The target is the RNA-binding PUA-like domain-containing protein of rRNA small subunit methyltransferase F, from a Candidatus Woesearchaeota archaeon. Its binding site combines helices, strands and loops, including the C-terminal tail, and faces a 66-residue minibinder with two helices.

Target sequence: MQTIKFLNAKEVKKIVQELVKQWGFCGSLDYAFLQTEKGNVHVISRDVGNLDLSKMRVNTIGLYFGEFLDDLRLSIEGSQIVGPHATKSVVSLTEPEMRKWMAGEELEKETSCEGFVIVRHGNDFLGCGKVASGGRILNYVPKARRVQSVY

Starting binder: SIIREIRILIRYLRILYRFYQRAEKKEKESGGKGKSKIKKKKSEIRKQMEQAIDQIIVLIIILINQ

Backbone model:
């Protein structure tokens, strides 16, 4: 069973600094943060009262935010929290590209961005990709979140 | 707040619903062999929507009992 812990103020600051570094994040995060030993980050609303935390309750009453090991990568939900306040490294998709993306496909799309990018279509933020050589954006949407498209 | 969590899940649910609607339209347009594959994709999308709805319901119950 993997241990999960609340992050202290210094640990949360490191996440915010990484959000600034990677996406120019200019907002605020009014959440309690938790992290597993494998680097998975969850957020819970601060107005949840007496927190009787187990791994199951965190997954029920909170949101999976992303993974922070060396670089921070965001889940779909994490990108919806961060994306509206991001000032760089956000890639806009057309609707056909969004359908391919949500199906788990990588994209052939040139960008000046490096590393992890937040992917959006209109006002919807759809998780993270990683810029790779040859004008590719690797898809980091997990298989469980894949939505099969009908063309 | 819990309301913010609920809104995030609702936005995701709306994305899923658009995929479901597209699959439904294609199913109506399909004749024969492609229809079975489209029905399977609809079922998978519906299951994902149900999971999001279940989480939203839990959050609503917590919000009401605050």
């Amino acid at each position: 069973m993997q241990t999960i812990k609340f992050l202290n103020a210094k640990e949360v600051k490191k996440i915010v600094q990484e959000l600034v570094k990677q996406w120019g994040f200019c907002g605020s995060l009014d959440y309690a943060f938790l992290q597993t030993e494998k680097g998975n980050v969850h957020v819970i609303s601060r107005d949840v009262g007496n927190l009787d935390l187990s791994k199951m309750r965190v997954n029920t009453i909170g949101l999976y935010f992303g993974e922070f090991l060396d670089d921070l990568r965001l889940s779909i939900e994490g990108s919806q929290i961060v994306g509206p306040h991001a000032t760089k490294s956000v890639v806009s998709l057309t609707e056909p590209e969004m359908r391919k993306w949500m199906a788990g496909e990588e994209l052939e799309k040139e960008t000046s961005c490096e590393g992890f990018v937040i992917v959006r279509h209109g006002n919807d933020f759809l998780g993270c990709g990683k810029v790779a050589s040859g004008g590719r954006i690797l898809n980091y949407v997990p298989k469980a979140r894949r939505v099969q498209s009908v063309y | 707040s819990i309301i913010r969590e609920i809104r995030i899940l609702i936005r995701y649910l709306r994305i899923l619903y658009r995929f479901y609607q597209r699959a439904e339209k294609k199913e109506k347009e399909s004749g024969g062999k492609g229809k079975s594959k489209i029905k399977k994709k609809k079922s998978e999308i519906r299951k994902q929507m149900e999971q999001a709805i279940d989480q939203i319901i839990v959050l609503i119950i917590i919000l009401i009992n605050q």

All structures and effects on binding described here come from computer prediction, not laboratory measurement. Each mutant carries replacements in the binder and is compared with the baseline, the best design so far.

## Mutant 1: R11K, R18K

In the first helix, R11 and R18 form salt bridges with target D124, and R11 hydrogen-bonds to the target's N123 backbone. Does replacing both with lysine reduce affinity?

No, predicted affinity seems steady, and the baseline stays. K11 only grazes target Q80, but K18 keeps its salt bridge, which may be enough for D124.

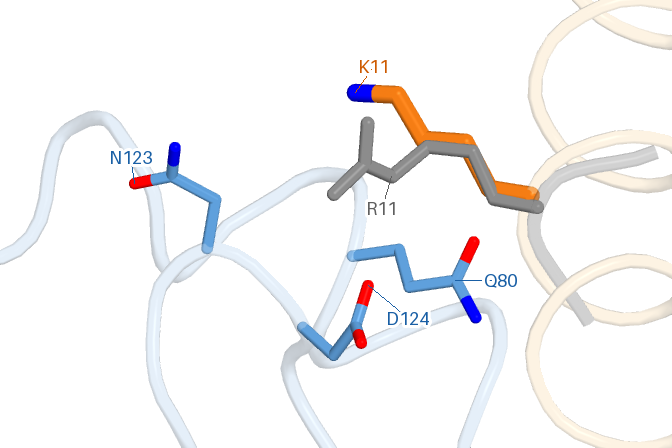
R11K near target Q80, N123 and D124, with the old side chain gray, the new one orange and target residues blue. The close-ups each come from a single predicted structure, whose polar contacts are dashed; some don't hold up in repeat predictions, and the text doesn't count them.

## Mutant 2: E5K, Q66F

E5, early in the first helix, hydrogen-bonds to the target's S45 backbone and rests against L63. The binder's terminal Q66 bonds to the target's D47 backbone. Do E5K and Q66F improve recognition?

No, predicted recognition worsens sharply. The binder cannot be placed reliably, so no contacts show which replacement is responsible.

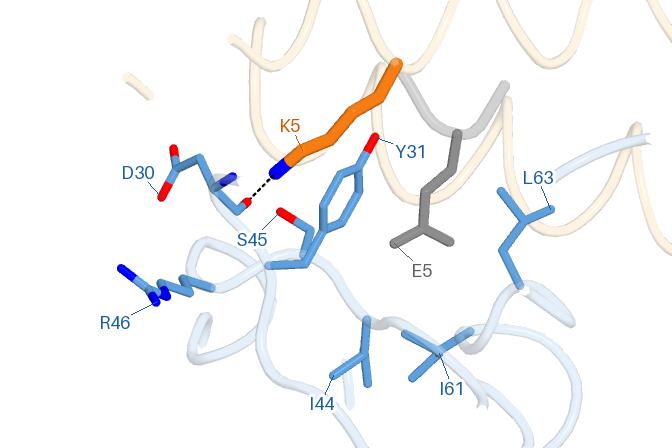
E5K near target I44, S45 and L63.

## Mutant 3: I15L, I45F

I15 lies against target D124, and the second helix's I45 against target V147. Is complex formation favored or disfavored by I15L and I45F?

It is strongly disfavored in the prediction. L15 adds target L126, but F45 leaves V147, and binder F19 and K26 also lose contacts with the tail. The bulky ring may disturb the fit there.

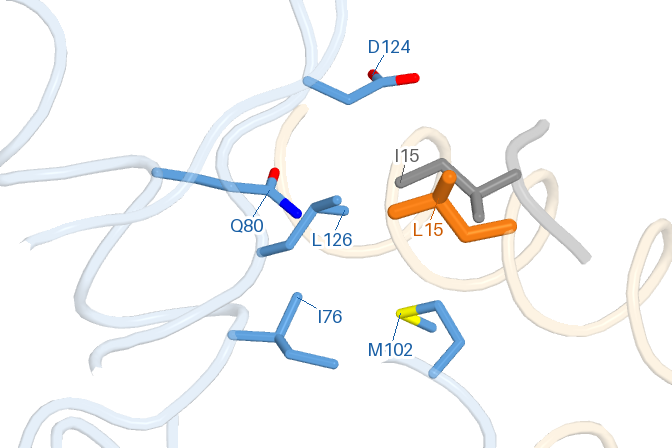
I15L near target M102, D124 and L126.

## Mutant 4: I8V, E44Y

I8 nestles among target L63, E77, Q80 and I81, while the second helix's E44 brushes target Q148. If the binder carried I8V and E44Y, would binding get stronger?

No, it is predicted to weaken. The shorter V8 loses target I81, and Y44 only skims target A144 and R146. Either replacement could account for the loss.

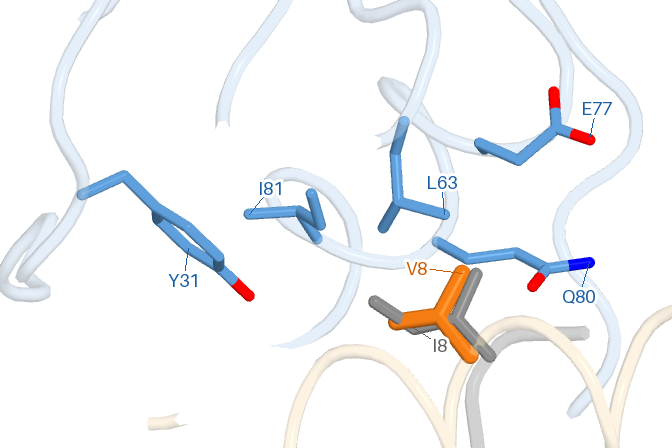
I8V near target L63, E77, Q80 and I81.

## Mutant 5: S1Y, I8M, R22M

S1 grazes target S45 and D47, and I8 occupies the patch around target L63. R22 lies against the similarly charged target R99 and bonds to the V150 backbone. Do S1Y, I8M and R22M reduce affinity?

Yes, predicted affinity falls steeply. No dependable binding arrangement emerges, leaving the cause open.

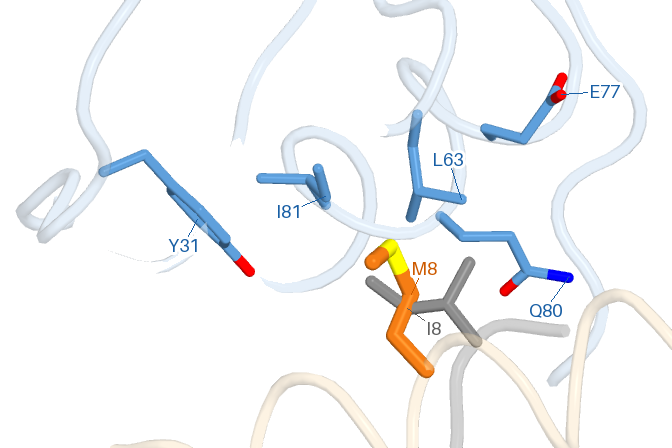
I8M near target L63, E77, Q80 and I81.

## Mutant 6: R4Y, E5L, I15K

R4 brushes target D30 and Y31, E5 meets target S45 and L63, and I15 touches target D124. Do R4Y, E5L and I15K improve recognition?

No, modelled recognition is far worse. Lysine might seem a natural partner for D124, but the binder's position becomes too uncertain to judge any individual replacement.

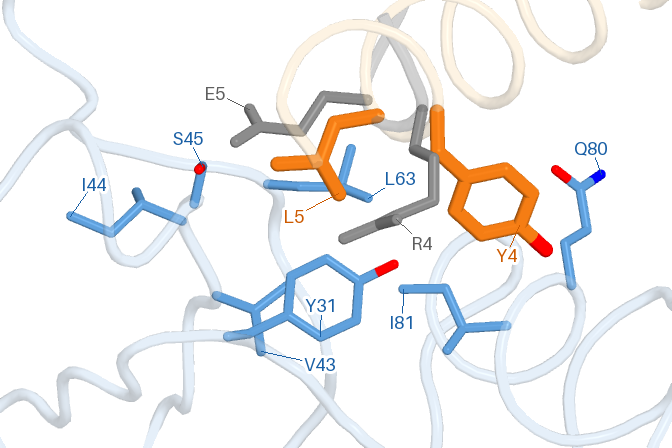
E5L and R4Y near target Y31, S45 and L63.

## Mutant 7: R11N, F19W

R11 engages target N123 and D124, while F19 sits among target M98, R99, M102 and V147. Is complex formation favored or disfavored by R11N and F19W?

The prediction disfavors it heavily. N11 loses its predecessor's bonds, although binder R14 picks up D124. W19 retains only M102, and binder K26 and K41 lose tail contacts, suggesting that tryptophan is too large here.

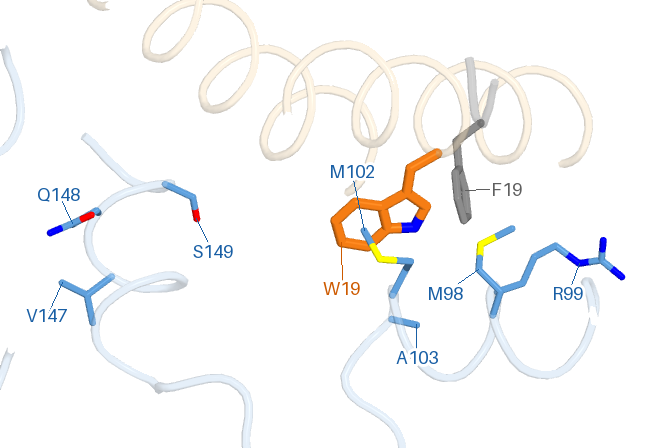
F19W near target M98, R99, M102 and V147.

## Mutant 8: E5K, Q66N

E5 and Q66 bond to the target backbone at S45 and D47, respectively. If the binder carried E5K and Q66N, would binding get stronger?

No, it is expected to weaken greatly, and the complex cannot be modelled with confidence. Because Q66N is chemically mild and mutant 2 shared E5K, suspicion falls on the charge reversal, though neither mutant isolates it.

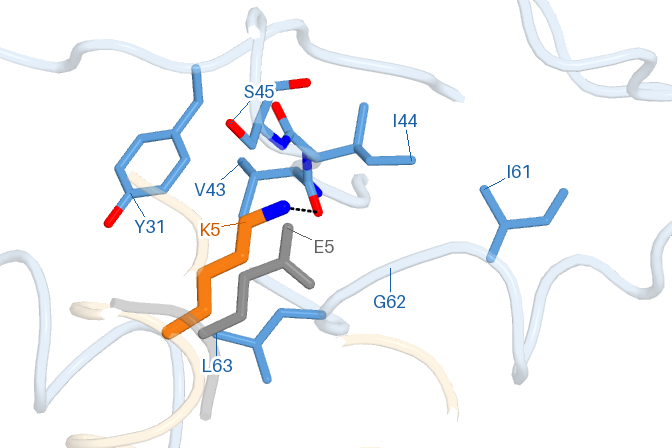
E5K near target S45, G62 and L63.

## Mutant 9: S1R, I15H

S1 lightly touches target S45 and D47, and I15 rests on target D124. Do S1R and I15H reduce affinity?

Yes, computed affinity drops sharply, with no trustworthy placement to inspect. Position 15 may prefer isoleucine, but every replacement there has come with other changes.

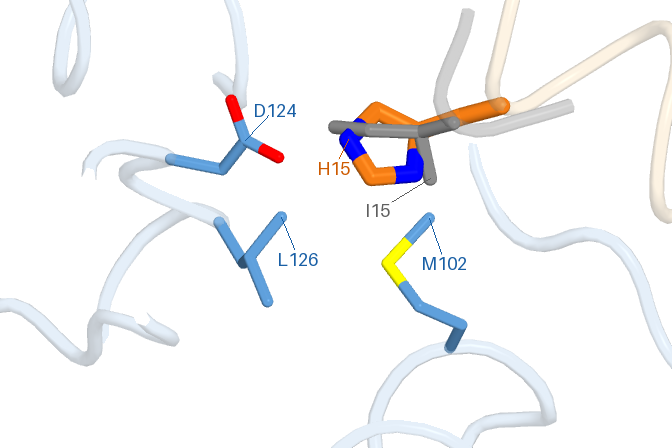
I15H near target M102, D124 and L126.

## Mutant 10: R22H, K41V, A52F

R22 faces target R99 and V150. In the second helix, K41 contacts target Q148, S149 and V150, while A52 has no lasting partner. Do R22H, K41V and A52F improve recognition?

Yes, predicted recognition improves, and this becomes the baseline. H22 hydrogen-bonds to R99 and keeps the V150 backbone bond. V41 retains only V150, and F52 grazes target E77 and R145. Relief of repulsion with R99 is a plausible reason, but the three replacements share the credit.

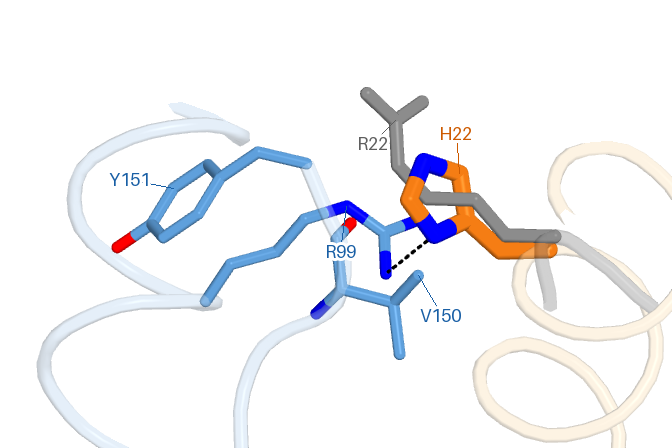
R22H near target R99, V150 and Y151.

## Mutant 11: Y12D, F19L

In the first helix, Y12 lies against target I76, E77 and R145, and F19 against target M98, R99, M102 and V147. Is complex formation favored or disfavored by Y12D and F19L?

It is favored in the prediction, and both replacements join the baseline. D12 forms a salt bridge with R145 and a hydrogen bond to target Q80, which may outweigh the nearby negative charge of E77. The smaller L19 keeps all of phenylalanine's partners. Binder R14 also bridges to target D124 as R11 lets go of it.

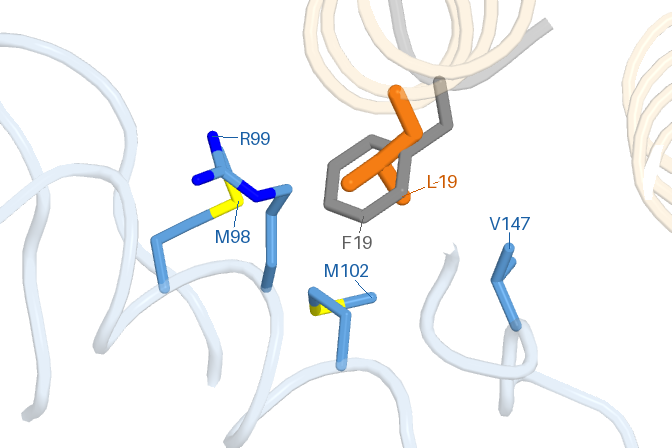
F19L near target M98, R99, M102 and V147.

## Mutant 12: E5M, R11K, I57Q

E5 meets target S45 and L63, R11 bonds to the target's N123 backbone, and the second helix's I57 has no steady partner. If the binder carried E5M, R11K and I57Q, would binding get stronger?

No, predicted binding stays about the same, so the baseline stands. M5 spreads over target I44, S45, G62 and L63, perhaps offsetting its lost hydrogen bond. K11 rests on target Q80, binder R14 takes over N123, and Q57 stays unengaged.

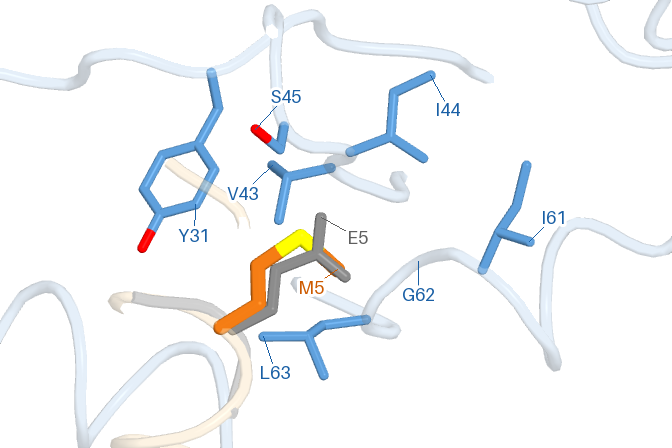
E5M near target I44, S45, G62 and L63.

## Mutant 13: I2L, E5M, I8V

I2 lies against target D47 and V48, and its backbone bonds to target S45 and D47. E5 meets target S45 and L63, and I8 the patch from target L63 to I81. Do I2L, E5M and I8V reduce affinity?

No, modelled affinity holds steady, and the baseline is unchanged. L2 keeps V48 and the S45 bond, M5 reaches target Y31, and V8 loses I81. Small gains and losses may cancel.

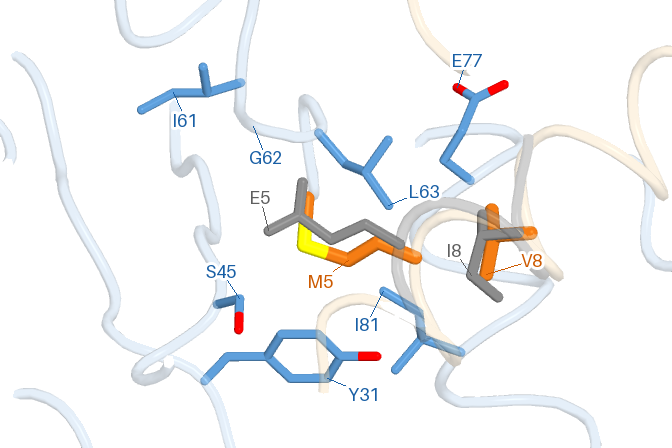
E5M and I8V near target Y31, S45, L63 and I81.

## Mutant 14: E5M, R18K, E44D

E5 contacts target S45 and L63. R18 bridges to target D124 and leans on M98 and H121, while binder E44 has no regular partner. Do E5M, R18K and E44D improve recognition?

No, predicted recognition is essentially unaffected, and none is kept. M5 again trades its hydrogen bond for packing, and D44 stays free. K18 keeps only the salt bridge, suggesting that charge matters most there.

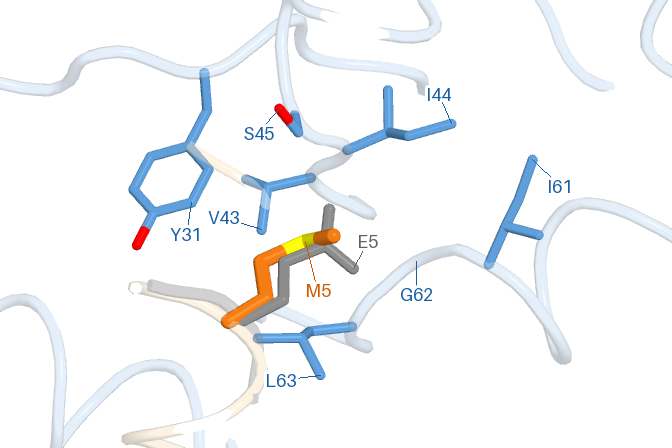
E5M near target I44, S45 and L63.

## Mutant 15: R11K, I38A

R11 bonds to the target's N123 backbone, and the second helix's I38 touches target V150. Is complex formation favored or disfavored by R11K and I38A?

Neither, according to the prediction, so the baseline remains. K11 shifts to target Q80 while binder R14 covers N123. A38 scarcely reaches V150, so that contact appears dispensable.

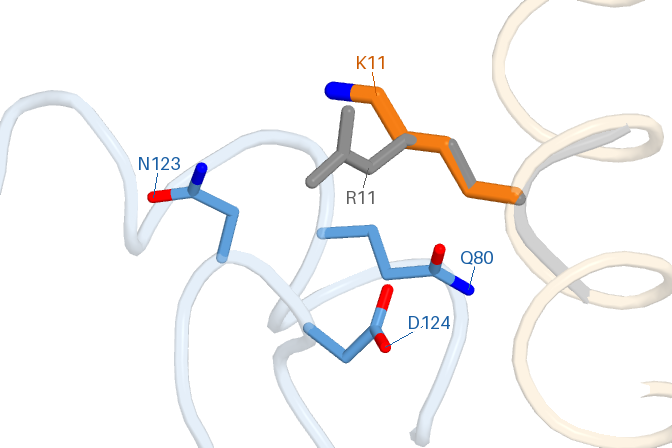
R11K near target Q80, N123 and D124.

## Mutant 16: I2S, Q48V

I2 engages target S45, D47 and V48. The second helix's Q48 bonds to the target backbone at A144 and R146 and lies along R145. If the binder carried I2S and Q48V, would binding get stronger?

No, it is predicted to weaken. S2 merely brushes target S45, and V48 of the binder grazes target A144. Serine offers little hydrophobic surface and valine's side chain cannot hydrogen-bond, so both may contribute.

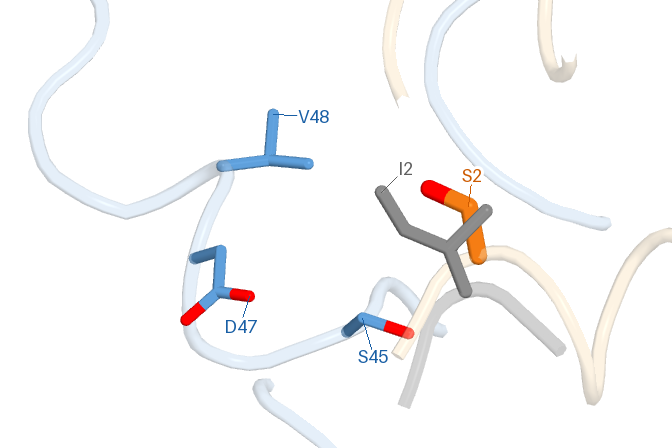
I2S near target S45, D47 and V48.

## Mutant 17: E5Q, D12R, E44Q

E5 meets target S45 and L63, D12 pairs with target R145 and Q80 beside E77, and binder E44 is unengaged. Do E5Q, D12R and E44Q reduce affinity?

Yes, predicted affinity decreases greatly. Q5 adds hydrogen bonds and Q44 skims target Q148. R12 bridges to E77 but brings positive charge close to R145, the likeliest cause, though it is not tested alone.

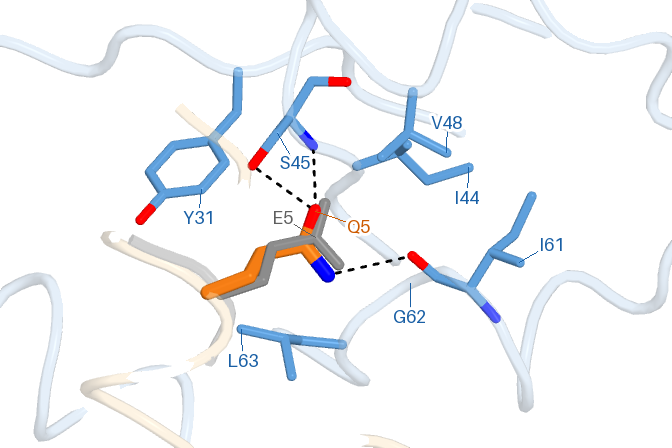
E5Q near target S45, I61 and L63.

## Mutant 18: I8V, I38A

I8 sits among target L63, E77, Q80 and I81, and I38 touches target V150. Do I8V and I38A improve recognition?

No, computed recognition is about the same, and the baseline holds. A38 largely withdraws from V150, while V8 keeps all its partners. Valine seems adequate here, which hints that E44Y hurt mutant 4, although that baseline differed.

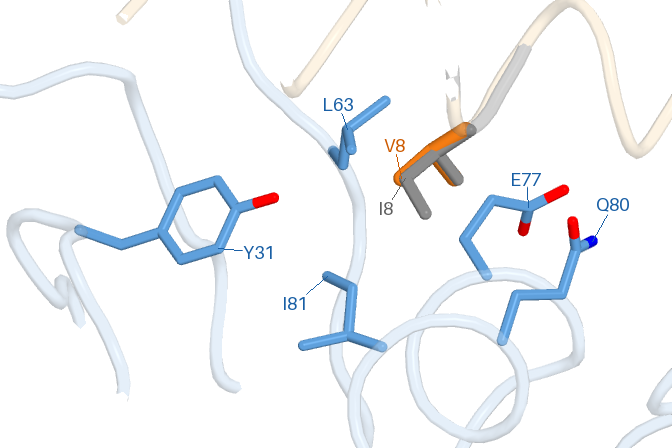
I8V near target L63, E77, Q80 and I81.

## Mutant 19: E5M, I8V

E5 bonds to the target's S45 backbone, and both E5 and I8 touch target L63. Is complex formation favored or disfavored by E5M and I8V?

Neither is predicted, and the baseline stays. M5 covers target Y31, I44, S45 and L63, and V8 keeps isoleucine's partners. The extra packing may simply balance the hydrogen bonds lost at binder positions 5 and 66.

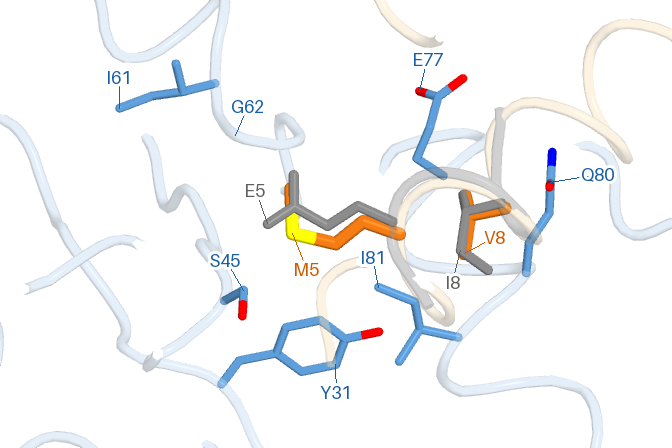
E5M and I8V near target Y31, S45, E77 and I81.

## What this target wants

The best design is mutant 11, which carries Y12D, F19L, R22H, K41V and A52F and is predicted to bind far better than the start.

Final binder: SIIREIRILIRDLRILYRLYQHAEKKEKESGGKGKSKIKKVKSEIRKQMEQFIDQIIVLIIILINQ

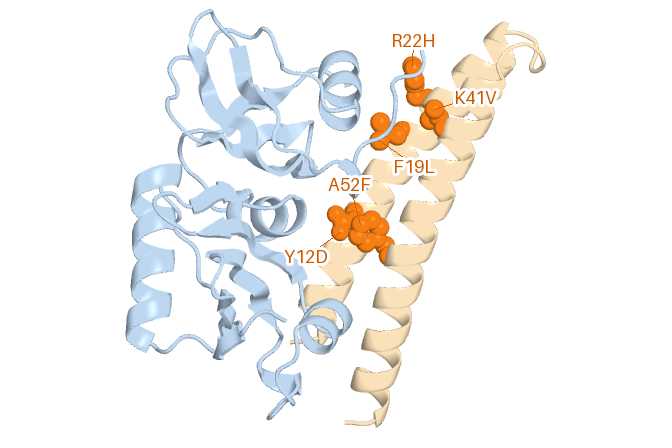
The final complex, with the target pale blue, the binder pale orange and the side chains that differ from the start as orange spheres.

Along the binder's first helix, the predictions favor isoleucine or leucine at 2 against target V48, glutamate or methionine at 5 beside target S45, and isoleucine or valine at 8 against target L63. They favor aspartate at 12 facing target R145, isoleucine at 15, and a positive side chain at 18 for target D124. Leucine at 19 suits the patch around target M102, and histidine at 22 suits target R99.

On the second helix, the favored design places V41 and I45 against the target's tail, Q48 on its backbone, and F52 against target R145. Binder positions 11 and 38 tolerate lysine and alanine, respectively.

The predictions argue against lysine at 5, arginine at 12, tryptophan at 19, phenylalanine at 45, and stripping away the contacts of 2 and 48. Because replacements always came in groups, these preferences remain inferences.